Q: The target is small ribosomal subunit protein uS11 from Mycoplasma capricolum subsp. capricolum: MANPKPQAKKKIKKNIPKGIAHIHSTFNNTIVTVSDEKGNVLSWSSAGAIGFKGSKKSTPYAAQLISEAAAKGAMDNGVKTVSVEVKGPGPGRDAAIRALQMAGLEITSIKDTTPIPHNGVRPRKRPRG

The starting minibinder is: SEEERRRAERELRAIMAKPEITVTDVIDGALDIATLGSLEFFLEFYDVLQEKVPDNLVNTFVEMVEAEDPELYARVMRYFDANQ

A model of the two together, with the target as the first chain:
Amino acid sequence: MANPKPQAKKKIKKNIPKGIAHIHSTFNNTIVTVSDEKGNVLSWSSAGAIGFKGSKKSTPYAAQLISEAAAKGAMDNGVKTVSVEVKGPGPGRDAAIRALQMAGLEITSIKDTTPIPHNGVRPRKRPRG
Amino acid sequence: SEEERRRAERELRAIMAKPEITVTDVIDGALDIATLGSLEFFLEFYDVLQEKVPDNLVNTFVEMVEAEDPELYARVMRYFDANQ
């Protein structure tokens, strides 16, 4: 049986002083999400959410704006401090981190959770080109 | 590219197989769905999330897909409207 139709969530402001900022930075996009410690999302933003397209989605400038938007939404929910989890090699990761701090959030820690690629896939055949 | 789509599919299936799905996994899944652009993968992942994560995260996933792939989102909404 199909699940119920997705519906827009009612926006309820909370007072959550401590959050977790999740920065996902890929070659194609940046998403910044602030959640509480239980995994409830308080605010988020992305290049698509702020209207960037194509290659502009993965720039440090886009990452700055995305992070500012997510931080503002989090502070509207009372967030004062965040621990930061950064994932991915994208060019905007440092810009996003700095933008959280400049928007007014206190960063308590930064953890890089980028998966290390298995560069152990060794060529099994002689390179030809 | 086809390689990006294959990677997105592998990651999405790995996430769906986890006993617990985290906020990070939901975000990764939304990006994977936007890369794939597939109604079928959206519906499959949506069903998994409905069973495994709180409604807040399910709704956030849908919002992320709407922002990153509005054409897919429109197809999703038409699918549910047609099957009401």
């Amino acid at each position: 049986m199909a699940n119920p139709k997705p519906q827009a969530k009612k926006k309820i402001k909370k007072n959550i002083p401590k959050g977790i900022a999740h920065i996902h930075s890929t070659f194609n996009n940046t998403i910044v999400t602030v959640s509480d410690e239980k995994g409830n999302v308080l605010s988020w933003s992305s290049a698509g959410a702020i209207g960037f397209k194509g290659s502009k989605k993965s720039t440090p400038y886009a990452a700055q704006l995305i992070s500012e938007a997510a931080a503002k939404g989090a502070m509207d929910n009372g967030v004062k401090t965040v621990s930061v989890e950064v994932k991915g090699p994208g060019p905007g990761r440092d810009a996003a981190i700095r933008a959280l701090q400049m928007a007014g959030l206190e960063i308590t820690s930064i953890k890089d959770t980028t998966p290390i690629p298995h560069n152990g896939v060794r060529p099994r055949k002689r390179p030809r080109g | 590219s086809e390689e990006e789509r294959r990677r997105a599919e592998r990651e999405l299936r790995a996430i769906m197989a986890k006993p617990e799905i985290t906020v990070t996994d939901v975000i990764d899944g939304a990006l994977d769905i936007a890369t794939l652009g597939s109604l079928e993968f959206f519906l499959e992942f949506y069903d998994v999330l409905q069973e495994k994560v709180p409604d807040n995260l399910v709704n956030t996933f849908v919002e992320m897909v709407e922002a990153e792939d509005p054409e897919l989102y429109a197809r999703v909404m038409r699918y549910f409207d047609a099957n009401q």

Where do they meet?

A: Binder helix 2 lies across the target's strands at His22, His24 and Ile31. Helix 4 reaches target Val41, Trp44 and Ser46, while helices 3 and 5 meet the target's N-terminal tail. All structures and binding outcomes here are computed, not measured.

Q: What happens with threonine in place of binder Glu4, isoleucine in place of Tyr46 and serine in place of Phe80?

A: Predicted affinity holds level, so the start remains the incumbent. Ile46 and Ser80 touch only target Pro4, giving up the aromatic rings' broader coverage of the tail; new contacts elsewhere may compensate.

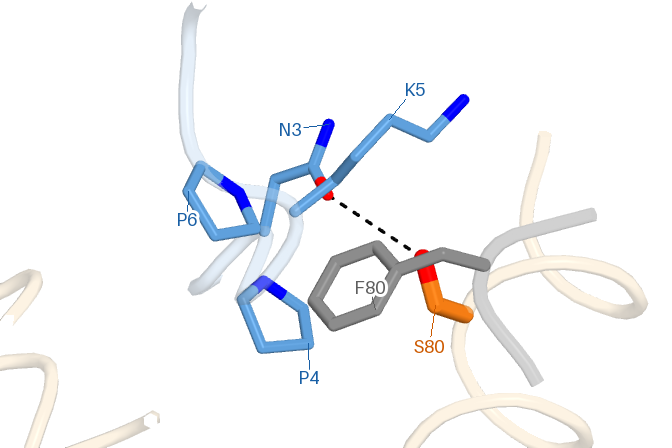
Serine (orange) in place of Phe80 (gray), near target Pro4 and Pro6 (blue). Dashes in these pictures mark polar contacts in a single prediction; the description keeps to bonds found in a majority of the models.

Q: Lysine in place of Ile27, isoleucine in place of Glu63 and leucine in place of Glu68?

A: This variant underperforms badly in silico and cannot be placed reliably. It removes a hydrophobic contact with the target's strands and both glutamates' hydrogen bonds, so no single change can be blamed.

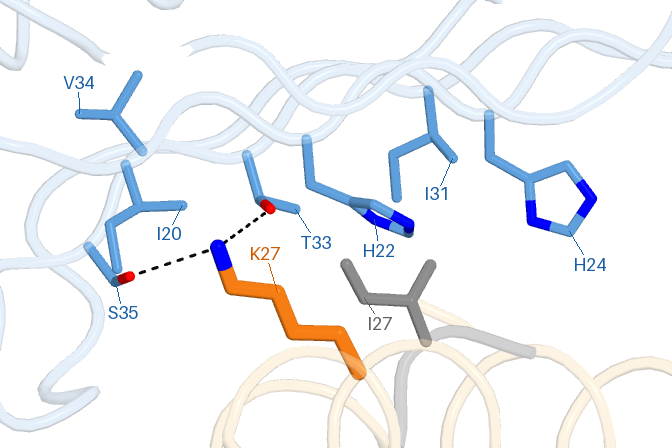
Lysine in place of Ile27, near target His22, His24 and Ile31.

Q: Tryptophan in place of Leu31, isoleucine in place of Asp47 and alanine in place of Met77?

A: Predicted affinity decreases. Trp31 covers more surface around target Ile31, but that apparently cannot offset losing the hydrogen bond to target Asn3 and methionine's contact with target Lys5 and Pro6.

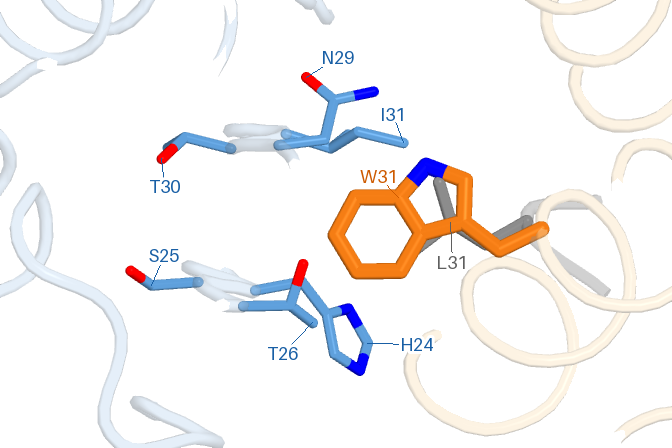
Tryptophan in place of Leu31, near target Thr26, Asn29 and Ile31.

Q: Tyrosine in place of Ile27, serine in place of Asp28 and leucine in place of Phe80?

A: A large predicted loss. Tyr27 misses target His24, Ser28 offers target Lys87 a hydrogen bond instead of a salt bridge, and Leu80 covers less of the tail. Any of these could contribute.

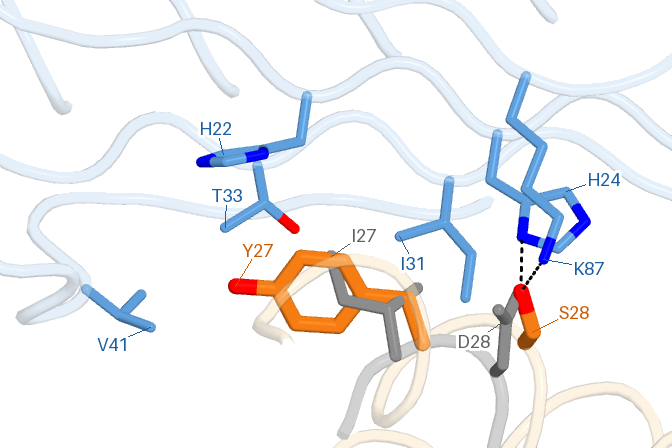
Tyrosine in place of Ile27 and serine in place of Asp28, near target His24 and Lys87.

Q: Aspartate in place of Glu68?

A: It ties in silico. The shorter acid loses the salt bridge to target Lys57 but still hydrogen-bonds to target Asn29, Ser46 and the Gly48 backbone, suggesting those bonds matter more.

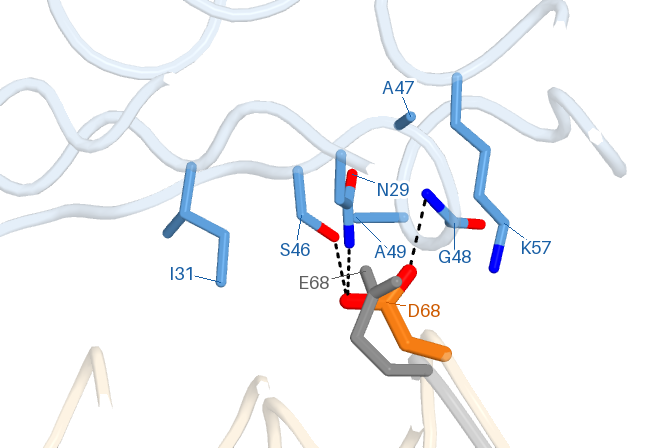
Aspartate in place of Glu68, near target Asn29, Ser46 and Lys57.

Q: Serine in place of Thr24?

A: Predicted affinity increases, and this variant becomes the incumbent. Threonine merely rests against target His24, whereas serine hydrogen-bonds to it. Losing the methyl group may let the hydroxyl orient better.

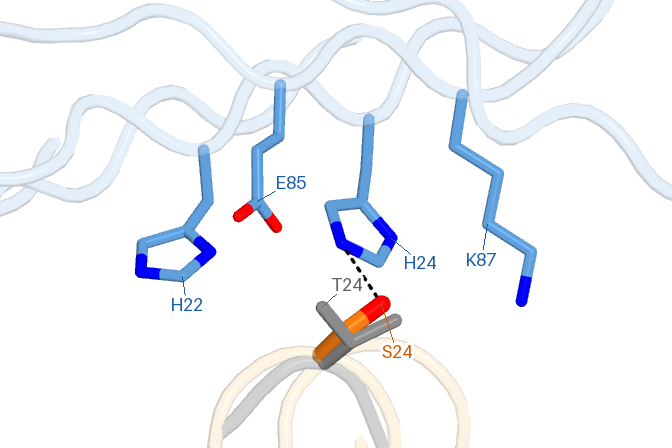
Serine in place of Thr24, near target His22 and His24.

Q: Serine in place of Val23, valine in place of Asp28 and serine in place of Glu68?

A: The predicted loss is large, with no dependable binding arrangement. Gone are the acids that pair with target Lys87 and Lys57 and the valine against target His22; their effects cannot be separated.

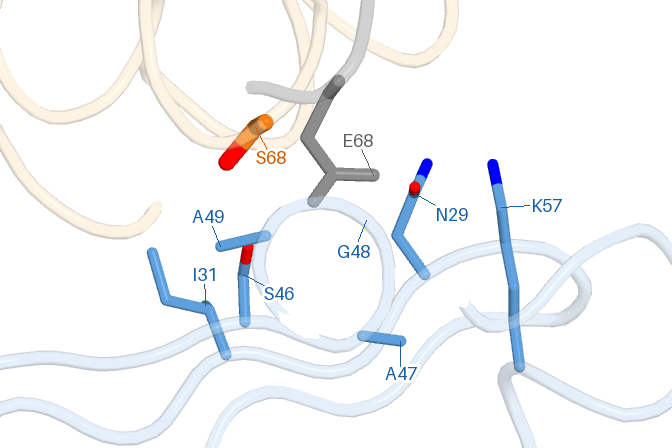
Serine in place of Glu68, near target Asn29, Ser46 and Lys57.

Q: Serine in place of Asp47, isoleucine in place of Ala67 and valine in place of Glu68?

A: It underperforms in silico. Ser47 keeps the bond to target Asn3 and Ile67 adds contact with target Gly48. Val68 only grazes target Asn29, making the acid's lost polar contacts the likeliest cause.

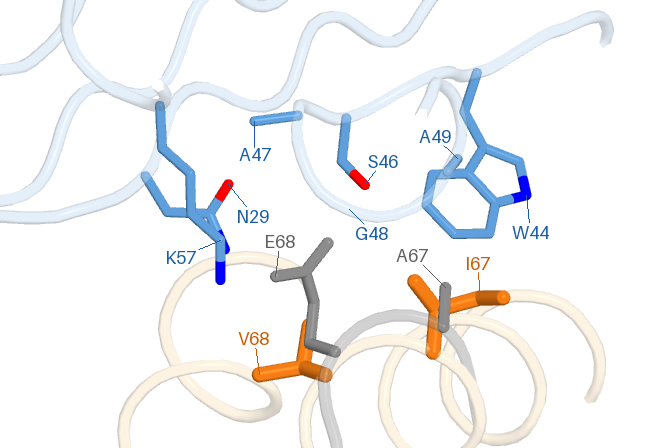
Isoleucine in place of Ala67 and valine in place of Glu68, near target Asn29 and Trp44.

Q: Valine in place of Gln50, glycine in place of Asn56 and leucine in place of Ala67?

A: Predicted affinity decreases sharply. Hydrogen bonds from Gln50 to target Asn3 and from Asn56 to target Val41's backbone disappear, though Leu67 adds contact with target Gly48. Glycine may also loosen helix 4.

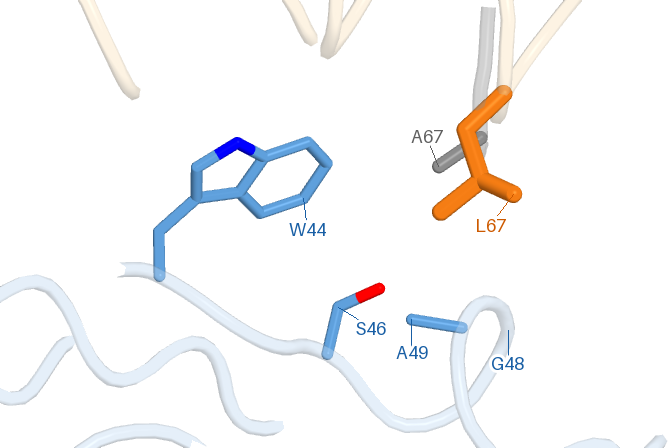
Leucine in place of Ala67, near target Trp44, Gly48 and Ala49.

Q: Phenylalanine in place of Leu31, glutamate in place of Asp47 and lysine in place of Ala67?

A: The prediction hardly moves. Phe31 keeps target Ile31 and trades target Asn29 for Ser46. Glu47 and Lys67 make less contact, perhaps balanced by new contacts along the target's tail.

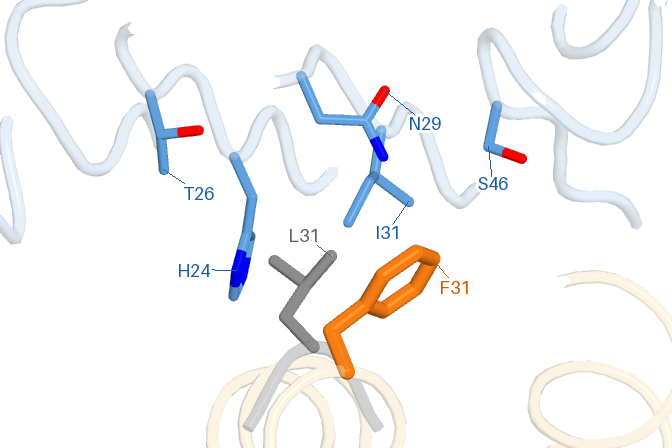
Phenylalanine in place of Leu31, near target Ile31 and Ser46.

Q: Lysine in place of Ile27, alone?

A: A large predicted loss, with no reliable placement. Isoleucine nestles among target His22, His24, Ile31 and Thr33, where burying a charge is probably costly.

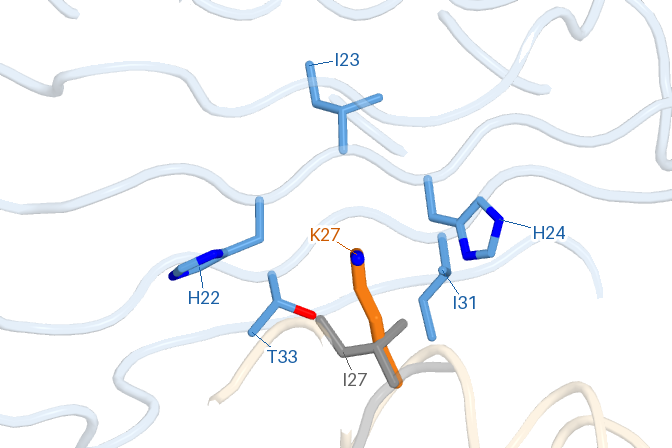
Lysine in place of Ile27, near target His22, Ile31 and Thr33.

Q: Phenylalanine in place of Ile27?

A: This underperforms heavily in silico. The ring reaches target Val41 but loses target Ile31. Hydrophobicity alone seems insufficient: a broad, flat ring may fit poorly here.

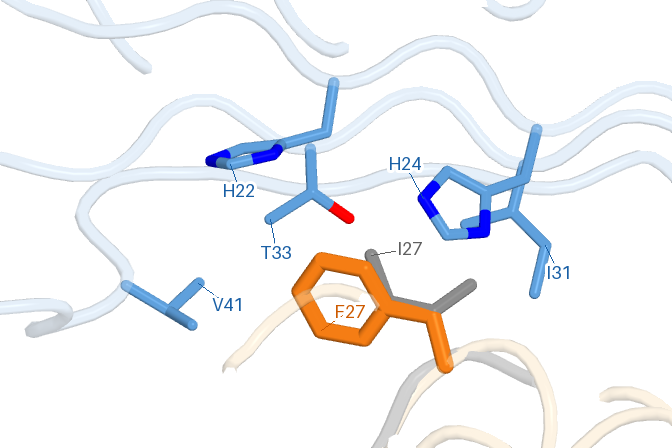
Phenylalanine in place of Ile27, near target Ile31 and Val41.

Q: Serine in place of Glu44, alanine in place of Gln50 and tryptophan in place of Tyr79?

A: It outperforms the incumbent in silico, and all three changes carry forward. The contacts do not explain why: Ala50 forfeits a hydrogen bond to target Asn3, and binder positions 44 and 79 have no lasting target contact before or after.

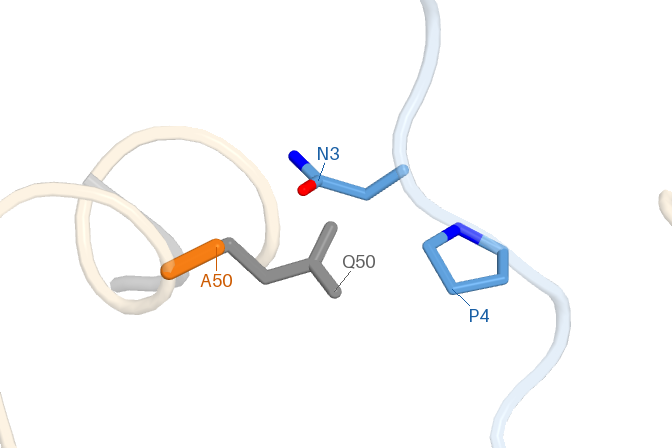
Alanine in place of Gln50, near target Asn3 and Pro4.

Q: Asparagine in place of Val23, leucine in place of Ile27 and glutamine in place of Asn56?

A: Predicted affinity is about unchanged, so the incumbent stays. Leu27 keeps isoleucine's partners except target His22. Asn23 gains a hydrogen bond to target Gly39's backbone, and Gln56 preserves the bond to target Val41.

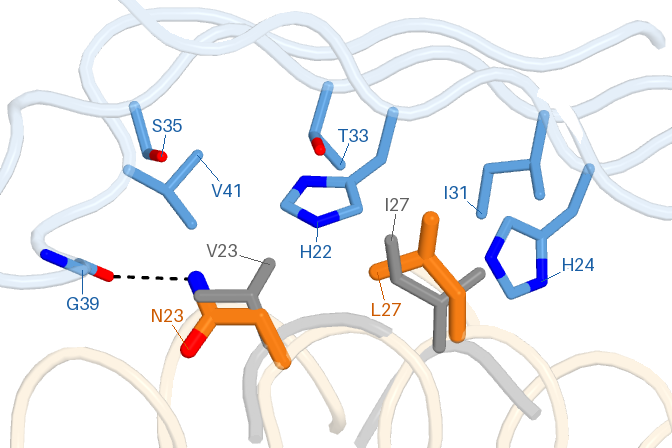
Leucine in place of Ile27 and asparagine in place of Val23, near target His22, Ile31 and Gly39.

Q: Aspartate in place of Glu68, on this incumbent?

A: Another tie in silico, and glutamate stays. Again the hydrogen bonds survive while the salt bridge to target Lys57 goes.

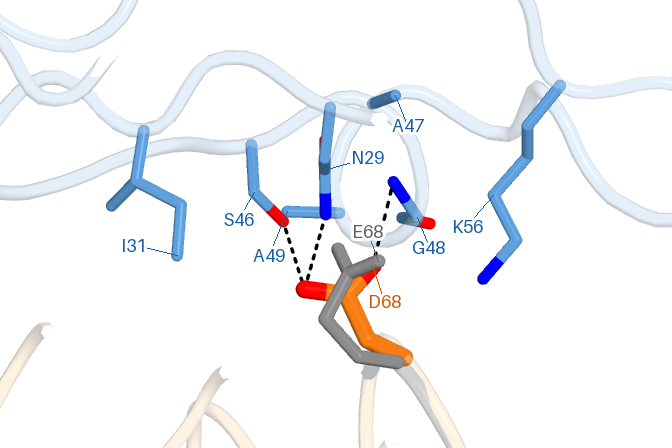
Aspartate in place of Glu68, near target Asn29, Ser46 and Gly48.

Q: Glutamate back in place of Ser44?

A: There is little predicted difference, and serine remains. Neither engages the target steadily, so the earlier gain probably owes more to Ala50, Trp79 or both.

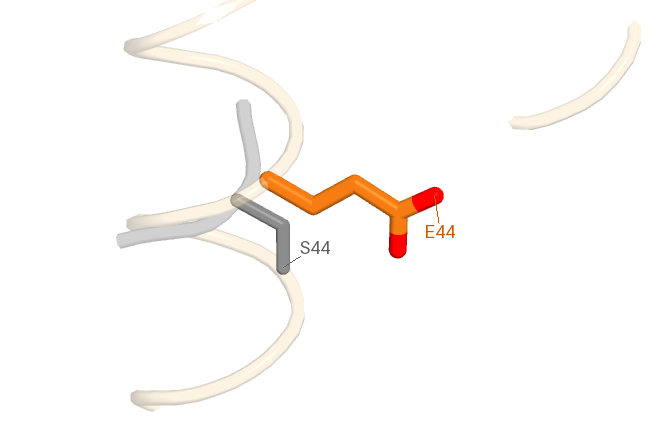
Glutamate in place of Ser44, with no target residue close enough to show.

Q: Alanine in place of Val53, arginine in place of Glu63 and aspartate in place of Glu68?

A: A predicted gain makes this the incumbent. Arg63 still leans on target Trp44, without glutamate's hydrogen bond there or its salt bridge to target Lys11. Asp68 now retains the bridge to target Lys57, and binder Met64 reaches target Ile31. Position 53 stays off the interface. Since aspartate alone ties, the gain seems to need one or both accompanying changes.

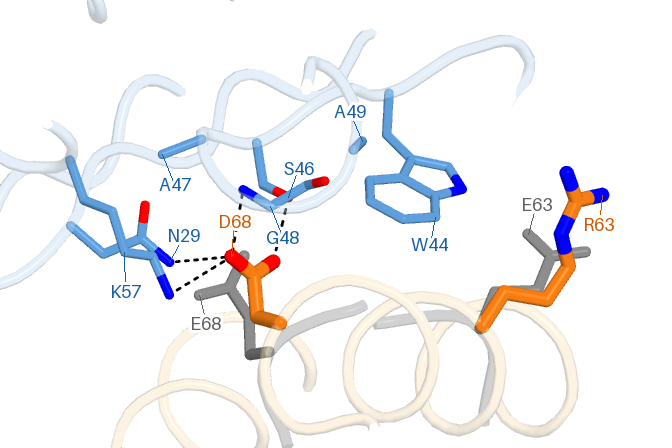
Aspartate in place of Glu68 and arginine in place of Glu63, near target Trp44, Ser46 and Lys57.

Q: Leucine in place of Asp68?

A: Predicted affinity decreases steeply. Leucine touches target Asn29 and Ile31 but cannot supply the acid's hydrogen bonds or salt bridge. The binder shifts and its Tyr46 loses the target's tail, suggesting the acid anchors the wider interface.

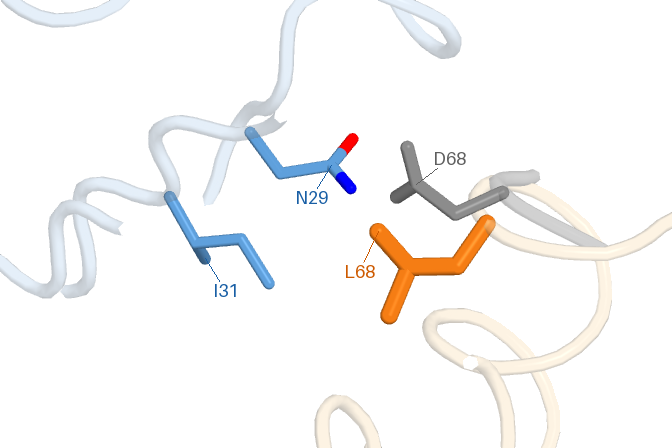
Leucine in place of Asp68, near target Asn29 and Ile31, with the old binder overlaid on the new pose.

Q: Which design comes out best overall?

A: The one carrying Ser24, Ser44, Ala50, Ala53, Arg63, Asp68 and Trp79, which far outperforms the start in silico and has a confidently modelled interface: SEEERRRAERELRAIMAKPEITVSDVIDGALDIATLGSLEFFLSFYDVLAEKAPDNLVNTFVRMVEADDPELYARVMRWFDANQ

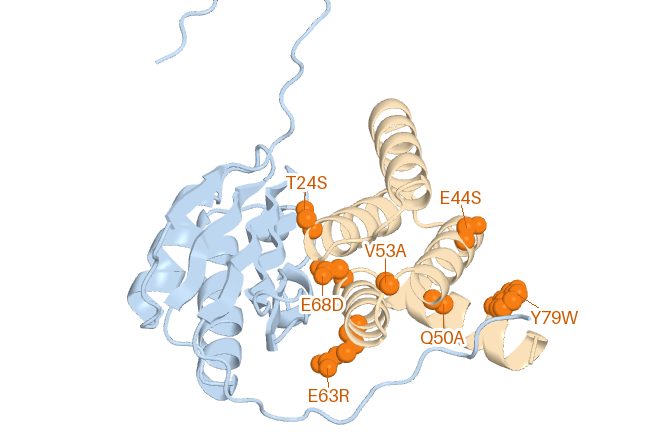
The final complex, with the target pale blue, the binder pale orange and changed side chains as orange spheres.

Q: What does this target want from a binder?

A: The predictions favor a branched aliphatic residue at binder position 27, isoleucine or perhaps leucine, against the target's strands. At 68 they favor either acid, hydrogen-bonding to target Asn29, Ser46 and the Gly48 backbone, and at 24 a serine bonding to target His24.

Less firmly, since the evidence comes from combined changes, they favor keeping binder Asp28 opposite target Lys87 and an amide at 56 against target Val41. Contacts with the target's tail appear more adaptable.

They disfavor lysine or aromatic rings at 27 and hydrophobic side chains at 68. Extra contact from bulkier residues at 31 or 67 brings no predicted gain in variants that also give up hydrogen bonds.